# Design review: a minibinder against SixA

The starting design was an 86-residue minibinder modelled with its β-sheet against a putative SixA protein phosphohistidine phosphatase from Gammaproteobacteria. All structures and binding outcomes here were computed, and none was measured in an experiment.

Target sequence: MDIIVIRHGIALDADKAHGLGLSDEERPLTPEGTRRTRAAAAGLRATLNELAVDDIVTSPLLRAVQTAEILAGYLDDPTIEEADVLAPPVDMAALDEYLHTHFGDRRLVLVGHEPDLATWVSWSLTRRRDRLMAFKKAGAALLEFPGPPDGGTSTLRWLLTARQLRKLG

Starting binder sequence: MKLLIIIRKDKPEKKTVEEILKLIENPEMLTVYENKSKRIVYFFIWFEDKKSAEKSAKKLKKKYKKFKINYYELKNYYLTLPRKRR

A model of the two together, with the target as the first chain:
Amino acid sequence: MDIIVIRHGIALDADKAHGLGLSDEERPLTPEGTRRTRAAAAGLRATLNELAVDDIVTSPLLRAVQTAEILAGYLDDPTIEEADVLAPPVDMAALDEYLHTHFGDRRLVLVGHEPDLATWVSWSLTRRRDRLMAFKKAGAALLEFPGPPDGGTSTLRWLLTARQLRKLG
Amino acid sequence: MKLLIIIRKDKPEKKTVEEILKLIENPEMLTVYENKSKRIVYFFIWFEDKKSAEKSAKKLKKKYKKFKINYYELKNYYLTLPRKRR
Repeated sequence: MDIIVIRHGIALDADKAHGLGLSDEERPLTPEGTRRTRAAAAGLRATLNELAVDDIVTSPLLRAVQTAEILAGYLDDPTIEEADVLAPPVDMAALDEYLHTHFGDRRLVLVGHEPDLATWVSWSLTRRRDRLMAFKKAGAALLEFPGPPDGGTSTLRWLLTARQLRKLG
Repeated sequence: MKLLIIIRKDKPEKKTVEEILKLIENPEMLTVYENKSKRIVYFFIWFEDKKSAEKSAKKLKKKYKKFKINYYELKNYYLTLPRKRR
């Protein structure tokens, strides 16, 4: 099972959104965040070299959903699923079980938030929650699992910033 | 340019959404978002060009007379639409 993990793009700043009477789940991507996410999505497409993405699974927060919608446009419109397990705070074992139960042995894109995504990458690689890396906004990593997602069973193939992805596209 | 108009509309009809969209001139980006639990639709309308934002705000204010519209060049724009049939 191959899982591409992506942090949502740049969204309206949290303090600014609060001052506007918006709750955190209502924060949209900015125009800059949208442009950078599109560029990263084109780069991500290039890394796949004709391999299909079966599904995009996203946090239900607006900025994550918008990121998923952008990605779908570059990945031949895979199905987008909103999953509450990707909303902060994320339970790592619950996320593994959800992915196994709902998607089996598919190629997935996951769209979520820091610090939970970095924690899940560390969990997948080492069965520990000590974060080994961080995602930049619209940055991505590819994790390979020999079977269903389970802590300590993954191999990291690559980790790229949105800027690095843009250069590939 | 960071010009943002936010419209909040309780329980909008599809026709009202379409009417609002027709009044927007040359947006850089537009997001229409429904918060289902609150039953509110938000329009996040970003502009590069101040003149386009001013024209759009003027049209919206003319048609929806209860709007409060501020420029958002690092400041907040907030619009409250008049209540519709319900």

Along the binder's second strand, E28 and M29 covered the region around target P31, T31 reached target Q66, and Y33 rested on target E26 and L62. Binder N35, K38 and Y42 converged on target E26 with polar contacts. From the third strand, F44 and W46 lay over the target loop carrying L22, P28 and T30, while I6 and Y72, on the first and fourth strands, met target L20.

Each variant was made from, and compared with, the best design so far, called the incumbent. All substitutions were in the binder, and target residues are labelled as such.

## I6Q, M29A and F44Y

I6 had touched target L20, M29 target T30, P31 and T34, and F44 target L22 and P28. The variant came out far behind in the prediction, with no reliable placement on the target. A polar glutamine and a short alanine may have cost nonpolar contact, but the individual effects could not be separated.

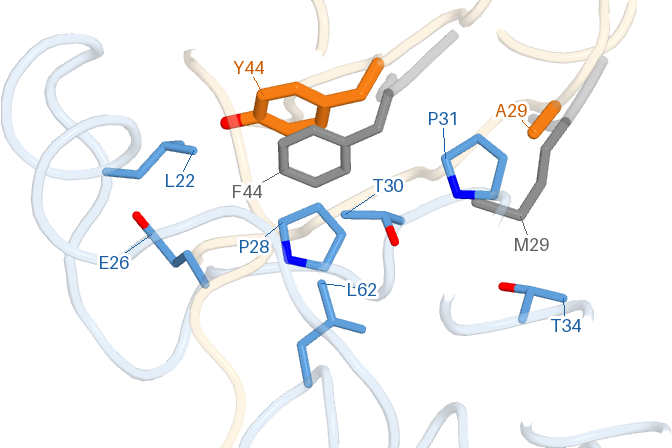
F44Y and M29A laid onto the earlier pose near target L22, P28, T30 and P31, with old side chains gray, new ones orange and target residues blue. These views use one predicted model apiece and draw its polar contacts as dashes; only those that persist from model to model count as bonds in the text.

## Y33F, F44M and Y78I

Y33 had rested on target E26 and L62, and F44 on target L22 and P28, while loop residue Y78 had no lasting contact. Together the substitutions were predicted to be very harmful. F33 and M44 kept the same partners, and I6 additionally reached target L22, so the contacts did not explain the loss. Flexible methionine may have been a poor substitute for a flat ring.

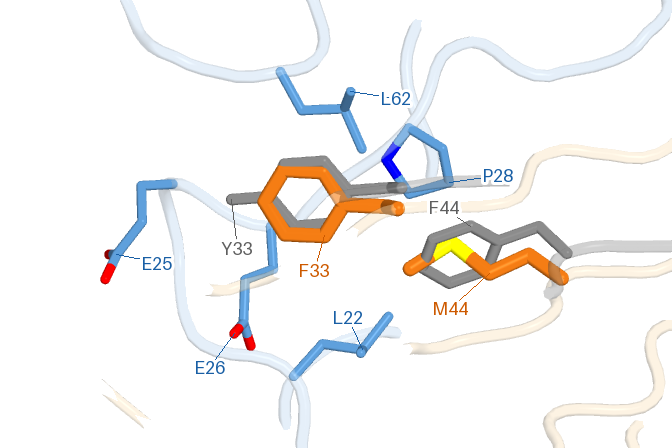
F44M and Y33F beside target L22, E26, P28 and L62.

## L4V, M29V and L74F

M29 had covered target T30, P31 and T34. L74, on the fourth strand, had only grazed target K16, and L4, on the first, had no regular partner. This variant was expected to be a much weaker binder, and its position was uncertain. Short, branched valine perhaps lacked methionine's reach, though the leucine replacements could also have disturbed the fold.

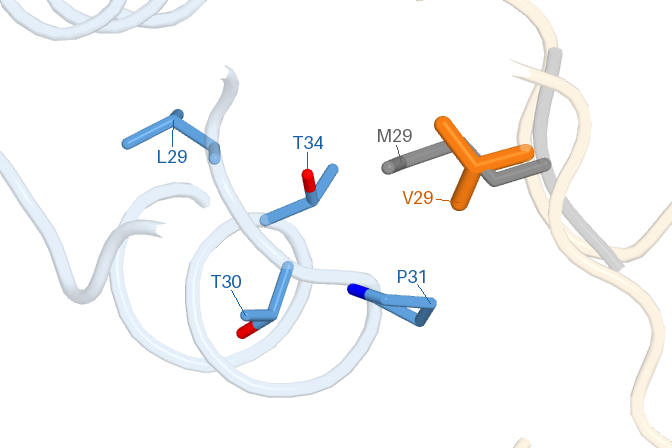
M29V near target T30, P31 and T34.

## I6L, T31N and N35S

I6 had lain against target L20, while T31 and N35 had hydrogen-bonded to target Q66 and E26, respectively. The prediction put this combination far behind the incumbent and gave no dependable pose. Although each substitution kept its chemical class, serine may have been too short for the glutamate, and leucine and asparagine suit strands less well than the β-branched residues they replaced.

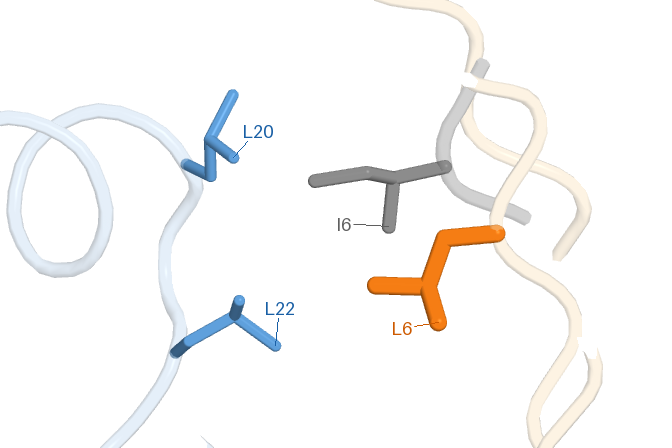
I6L next to target L20 and L22.

## N35Y, F44L and Y77V

N35 had bonded to target E26, and F44 had covered target L22 and P28. Y77, in a loop, had no persistent contact. A much weaker binder was expected, and no clear docking emerged. A bulky ring in place of the small amide, or loss of the aromatic face at position 44, could have been responsible.

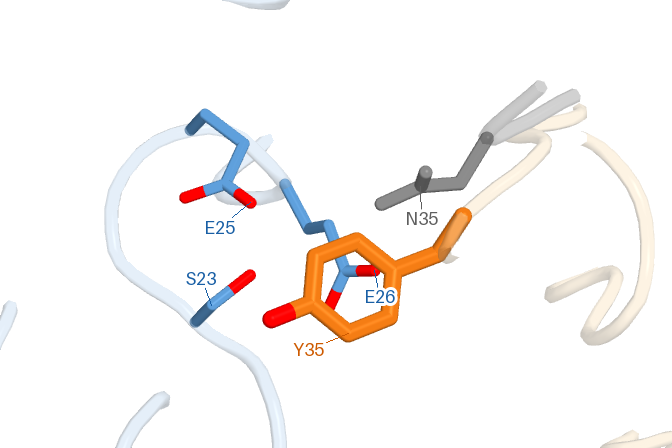
N35Y laid onto the earlier pose, with target S23, E25 and E26.

## Y33N and Y78V

Y33 had spanned target helix residues E26 and L62, whereas Y78 had not engaged the target consistently. The pair was predicted to be strongly harmful, leaving the binder without a trustworthy placement. Loss of the Y33 ring was the likelier cause, since asparagine offers a leucine little nonpolar surface.

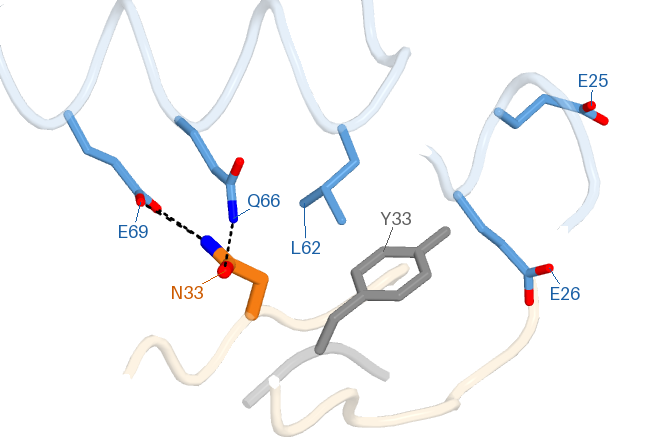
Y33N among target E26, L62 and Q66.

## L30I, T31V and A57L

T31 had hydrogen-bonded to target Q66. Neither its neighbor L30 nor A57, in the second helix, had a stable target partner. The variant came out about level in the prediction and was not carried forward. V31 only brushed target Q66. Valine has threonine's shape without its hydroxyl, so the hydrogen bond appeared dispensable, unless the other substitutions compensated.

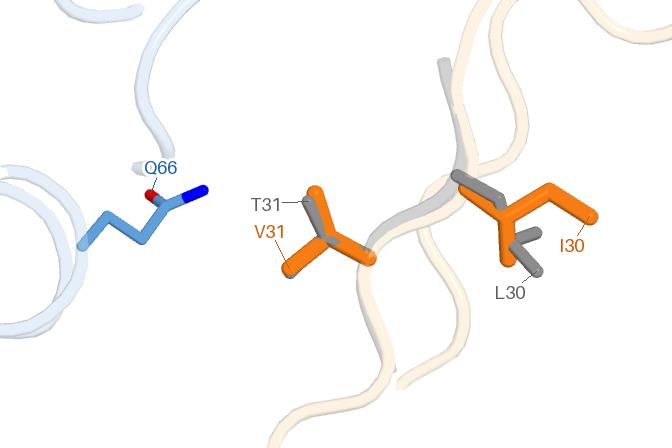
T31V and L30I with target Q66.

## I6E and Y77E

I6 had sat on target L20, and Y77 had made no sustained contact. With both glutamates, the design fell far behind in the prediction. E6 merely skimmed target L20 and L22, and E77 found no partner. A carboxylate was probably ill suited to these leucines, which offer nothing to offset its loss of water.

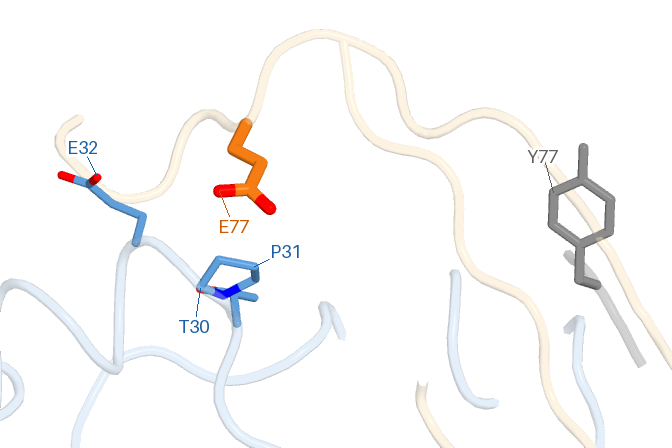
Y77E near target T30, P31 and E32, with the old binder laid onto the new pose.

## F44V and W46T

On the third strand, F44 had met target L22 and P28, and W46 target T30 and P31. Replacing both was predicted to be highly harmful, and the complex had no convincing arrangement. Aromatic faces fit well against proline rings, and the smaller side chains probably left that surface uncovered.

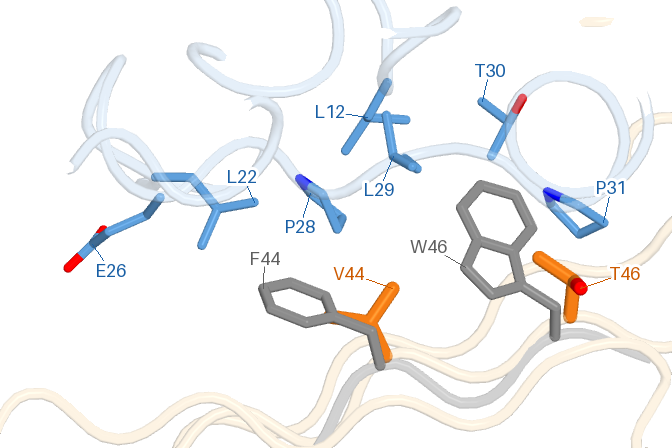
F44V and W46T laid onto the earlier pose, with target L22, P28, T30 and P31.

## E28D, M29Y and Y72R

E28 had formed a salt bridge with target R35 and, alongside M29, contacted target P31. Y72 had touched target L20. The result was expected to be a far weaker binder. The pose moved, D28 and Y29 lost steady contact, R72 leaned on target K16, and T31 lost its bond to target Q66. The shorter acid and bulkier ring may have fitted poorly around target P31, though Y72R could also have contributed.

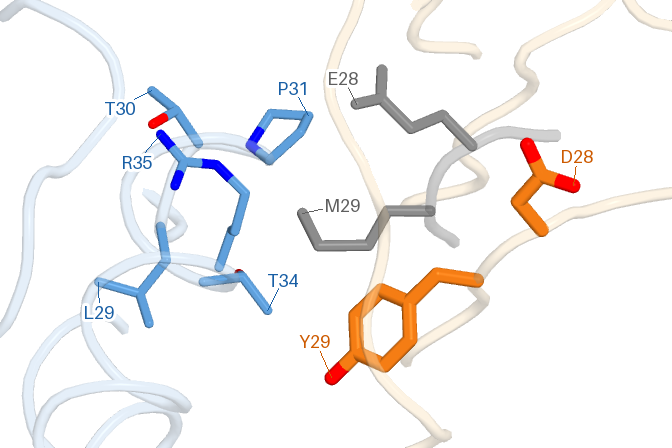
M29Y and E28D with target T30, P31, T34 and R35.

## N35K and F44W

N35 had hydrogen-bonded to target E26, close to where F44 met target L22 and P28. This variant finished far behind in the prediction and could not be placed with confidence. Lysine complements glutamate in charge but may have been too long here, or tryptophan may have been too broad for the site.

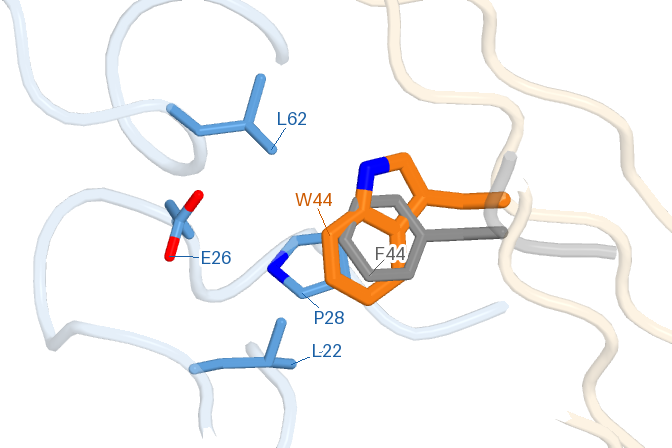
F44W beside target L22, E26, P28 and L62.

## S37K and R39G

Loop residue S37 and R39, at the start of the third strand, had no steady partners but flanked K38, which paired with target E26. The variant came out ahead in the prediction and became the incumbent, carrying both substitutions forward. Neither new residue engaged the target, so direct contacts did not explain the gain. Glycine may have eased the turn into the strand.

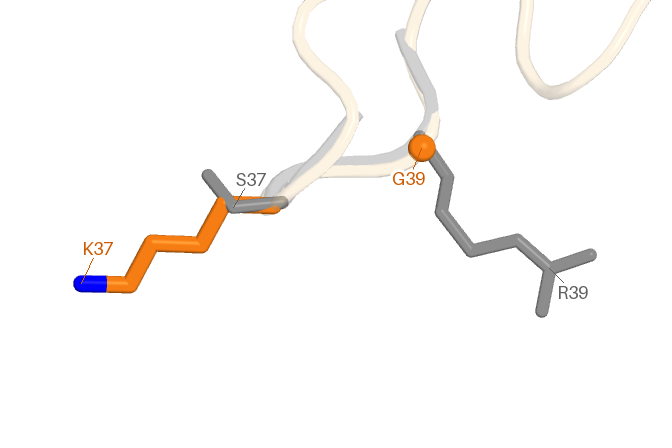
S37K and R39G, with no target residue near enough to draw.

## Y42K and F44R

Y42 had lain against target L22 and E26, hydrogen-bonding to the latter. In this incumbent, F44 touched target L62 as well as L22 and P28. The substitutions were predicted to be severely harmful, and no credible pose remained. Attraction to the nearby glutamate apparently could not make up for placing charges on a largely nonpolar patch.

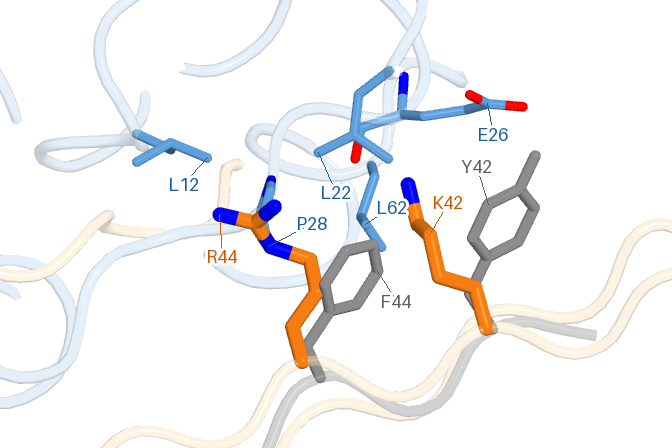
F44R and Y42K laid onto the earlier pose, with target L22, E26, P28 and L62.

## Y42I and Y72W

Y42 had engaged target L22 and E26, and Y72 target L20. This pair was expected to give a weaker binder. In a shifted pose, I42 touched target E26 without a hydrogen bond, and W72 had no lasting contact. N35 and K38 lost their bonds to target E26, with K38 turning to target E25. Binder R8 left the backbone of target L20 to pair with target E26. The new salt bridges apparently did not replace the original network.

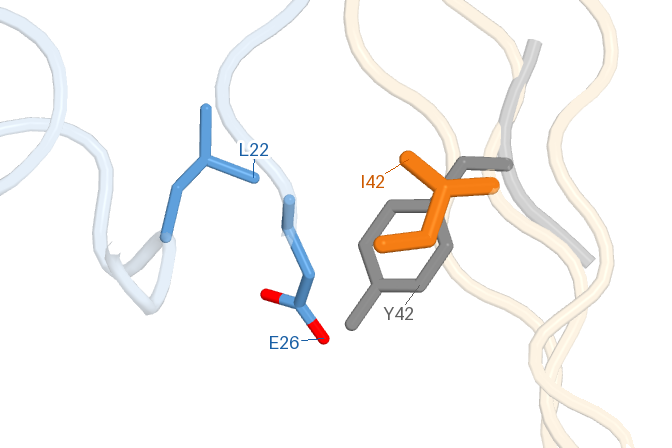
Y42I with target L22 and E26.

## R8H, K38H and Y42R

R8, on the first strand, had hydrogen-bonded to the backbone of target L20, while K38 and Y42 had both held target E26. The prediction placed the variant behind the incumbent. R42 still lay on target L22 and E26 and formed a salt bridge with the glutamate, but neither histidine kept a contact. Shorter and mostly neutral, histidine probably gave up more than R42 supplied.

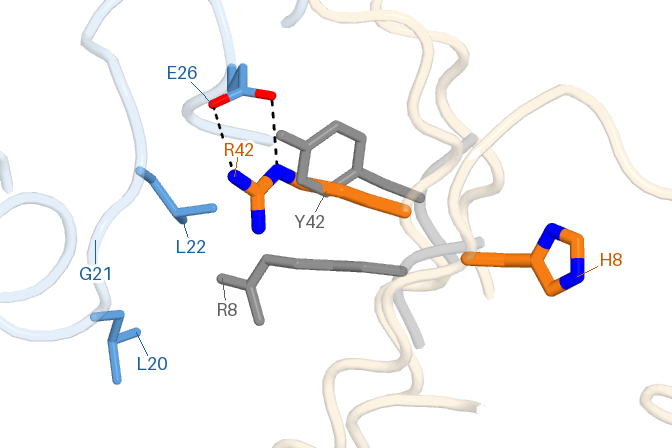
Y42R and R8H near target L20, G21, L22 and E26.

## T31H and N35Y

T31 and N35 had made the second strand's hydrogen bonds to target Q66 and E26. Their replacement was predicted to be very harmful, with no well-defined complex. Both variants containing N35Y fared badly, suggesting that a large ring did not fit there, although it was never tested alone.

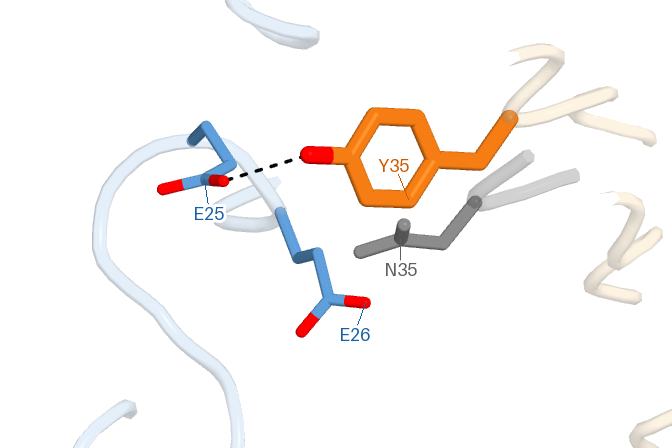
N35Y beside target E25 and E26.

## L21K, F44Y and Y71L

F44 had rested on target L22, P28 and L62. L21, in the first helix, and Y71, on the fourth strand, had no regular target contact. The variant was expected to be a stronger binder and became the incumbent with all three substitutions. Y44 kept the ring's contacts and added a hydrogen bond to the backbone of target E26, W46 regained a contact with target T30 seen in the starting design, and K21 and L71 remained unengaged.

The added hydroxyl was a plausible source of the gain, though not isolated. The earlier loss with F44Y therefore more likely reflected I6Q or M29A.

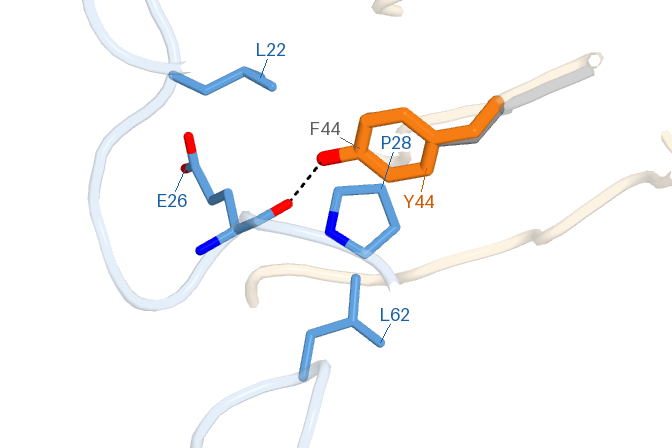
F44Y among target L22, E26, P28 and L62.

## I40S, K68E and R83Q

I40 on the third strand, K68 on the fourth and R83 in the tail had all lacked sustained target contact. The variant came out behind in the prediction and was dropped. The new residues also lacked partners, so contacts offered no explanation. Serine may have weakened the sheet, or reduced positive charge may have mattered against a site containing glutamates.

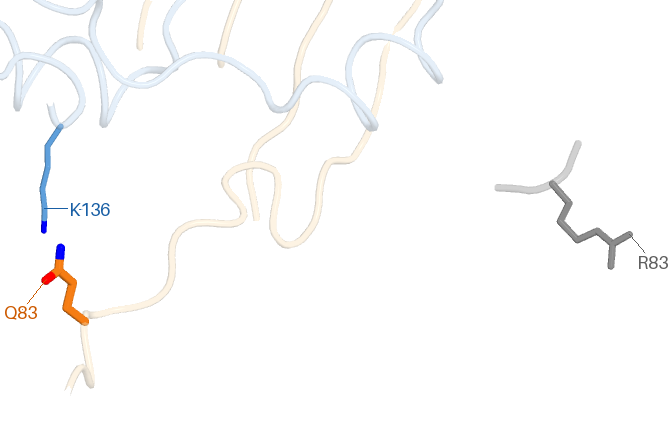
R83Q near target K136, with the old binder laid onto the new pose.

## The design with L21K, S37K, R39G, F44Y and Y71L

The best design overall was: MKLLIIIRKDKPEKKTVEEIKKLIENPEMLTVYENKKKGIVYFYIWFEDKKSAEKSAKKLKKKYKKFKINLYELKNYYLTLPRKRR

It came out far ahead of the starting design in the prediction, with a confidently modelled interface. Of its substitutions, only F44Y touched the target steadily.

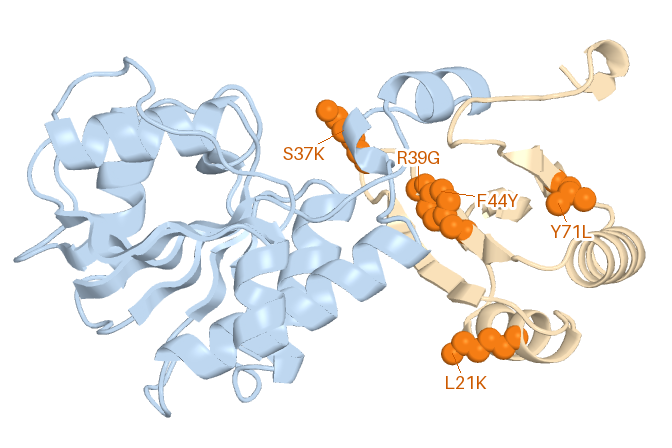
The whole final complex, with the target pale blue, the binder pale orange and side chains that differ from the start as orange spheres.

## What this target wants from a binder

The predictions favored a sheet presenting aromatic and nonpolar side chains to the target's leucines and prolines. Binder Y33, Y42 and Y44 together covered target L22, P28 and L62. M29 and W46 covered target T30 and P31, and I6 and Y72 met target L20. At position 44, tyrosine combined ring packing with a backbone hydrogen bond, whereas every variant with a non-aromatic residue or tryptophan there fell far behind.

The favored polar contacts centered on target E26, which took a small amide at binder position 35, a lysine at 38 and tyrosine hydroxyls at 42 and 44. At the edges, R8 reached the backbone of target L20, and E28 paired with target R35. Binder K2 lay near that same arginine, a possible repulsion left untested. Position 31 appeared to tolerate valine.

The predictions disfavored polar residues at position 6, shrinking the central aromatics, replacing M29 or N35, and trading rings for charges. Because substitutions always came in groups, these preferences remained inferences. The designs that advanced kept the existing nonpolar contacts and the network around target E26 intact.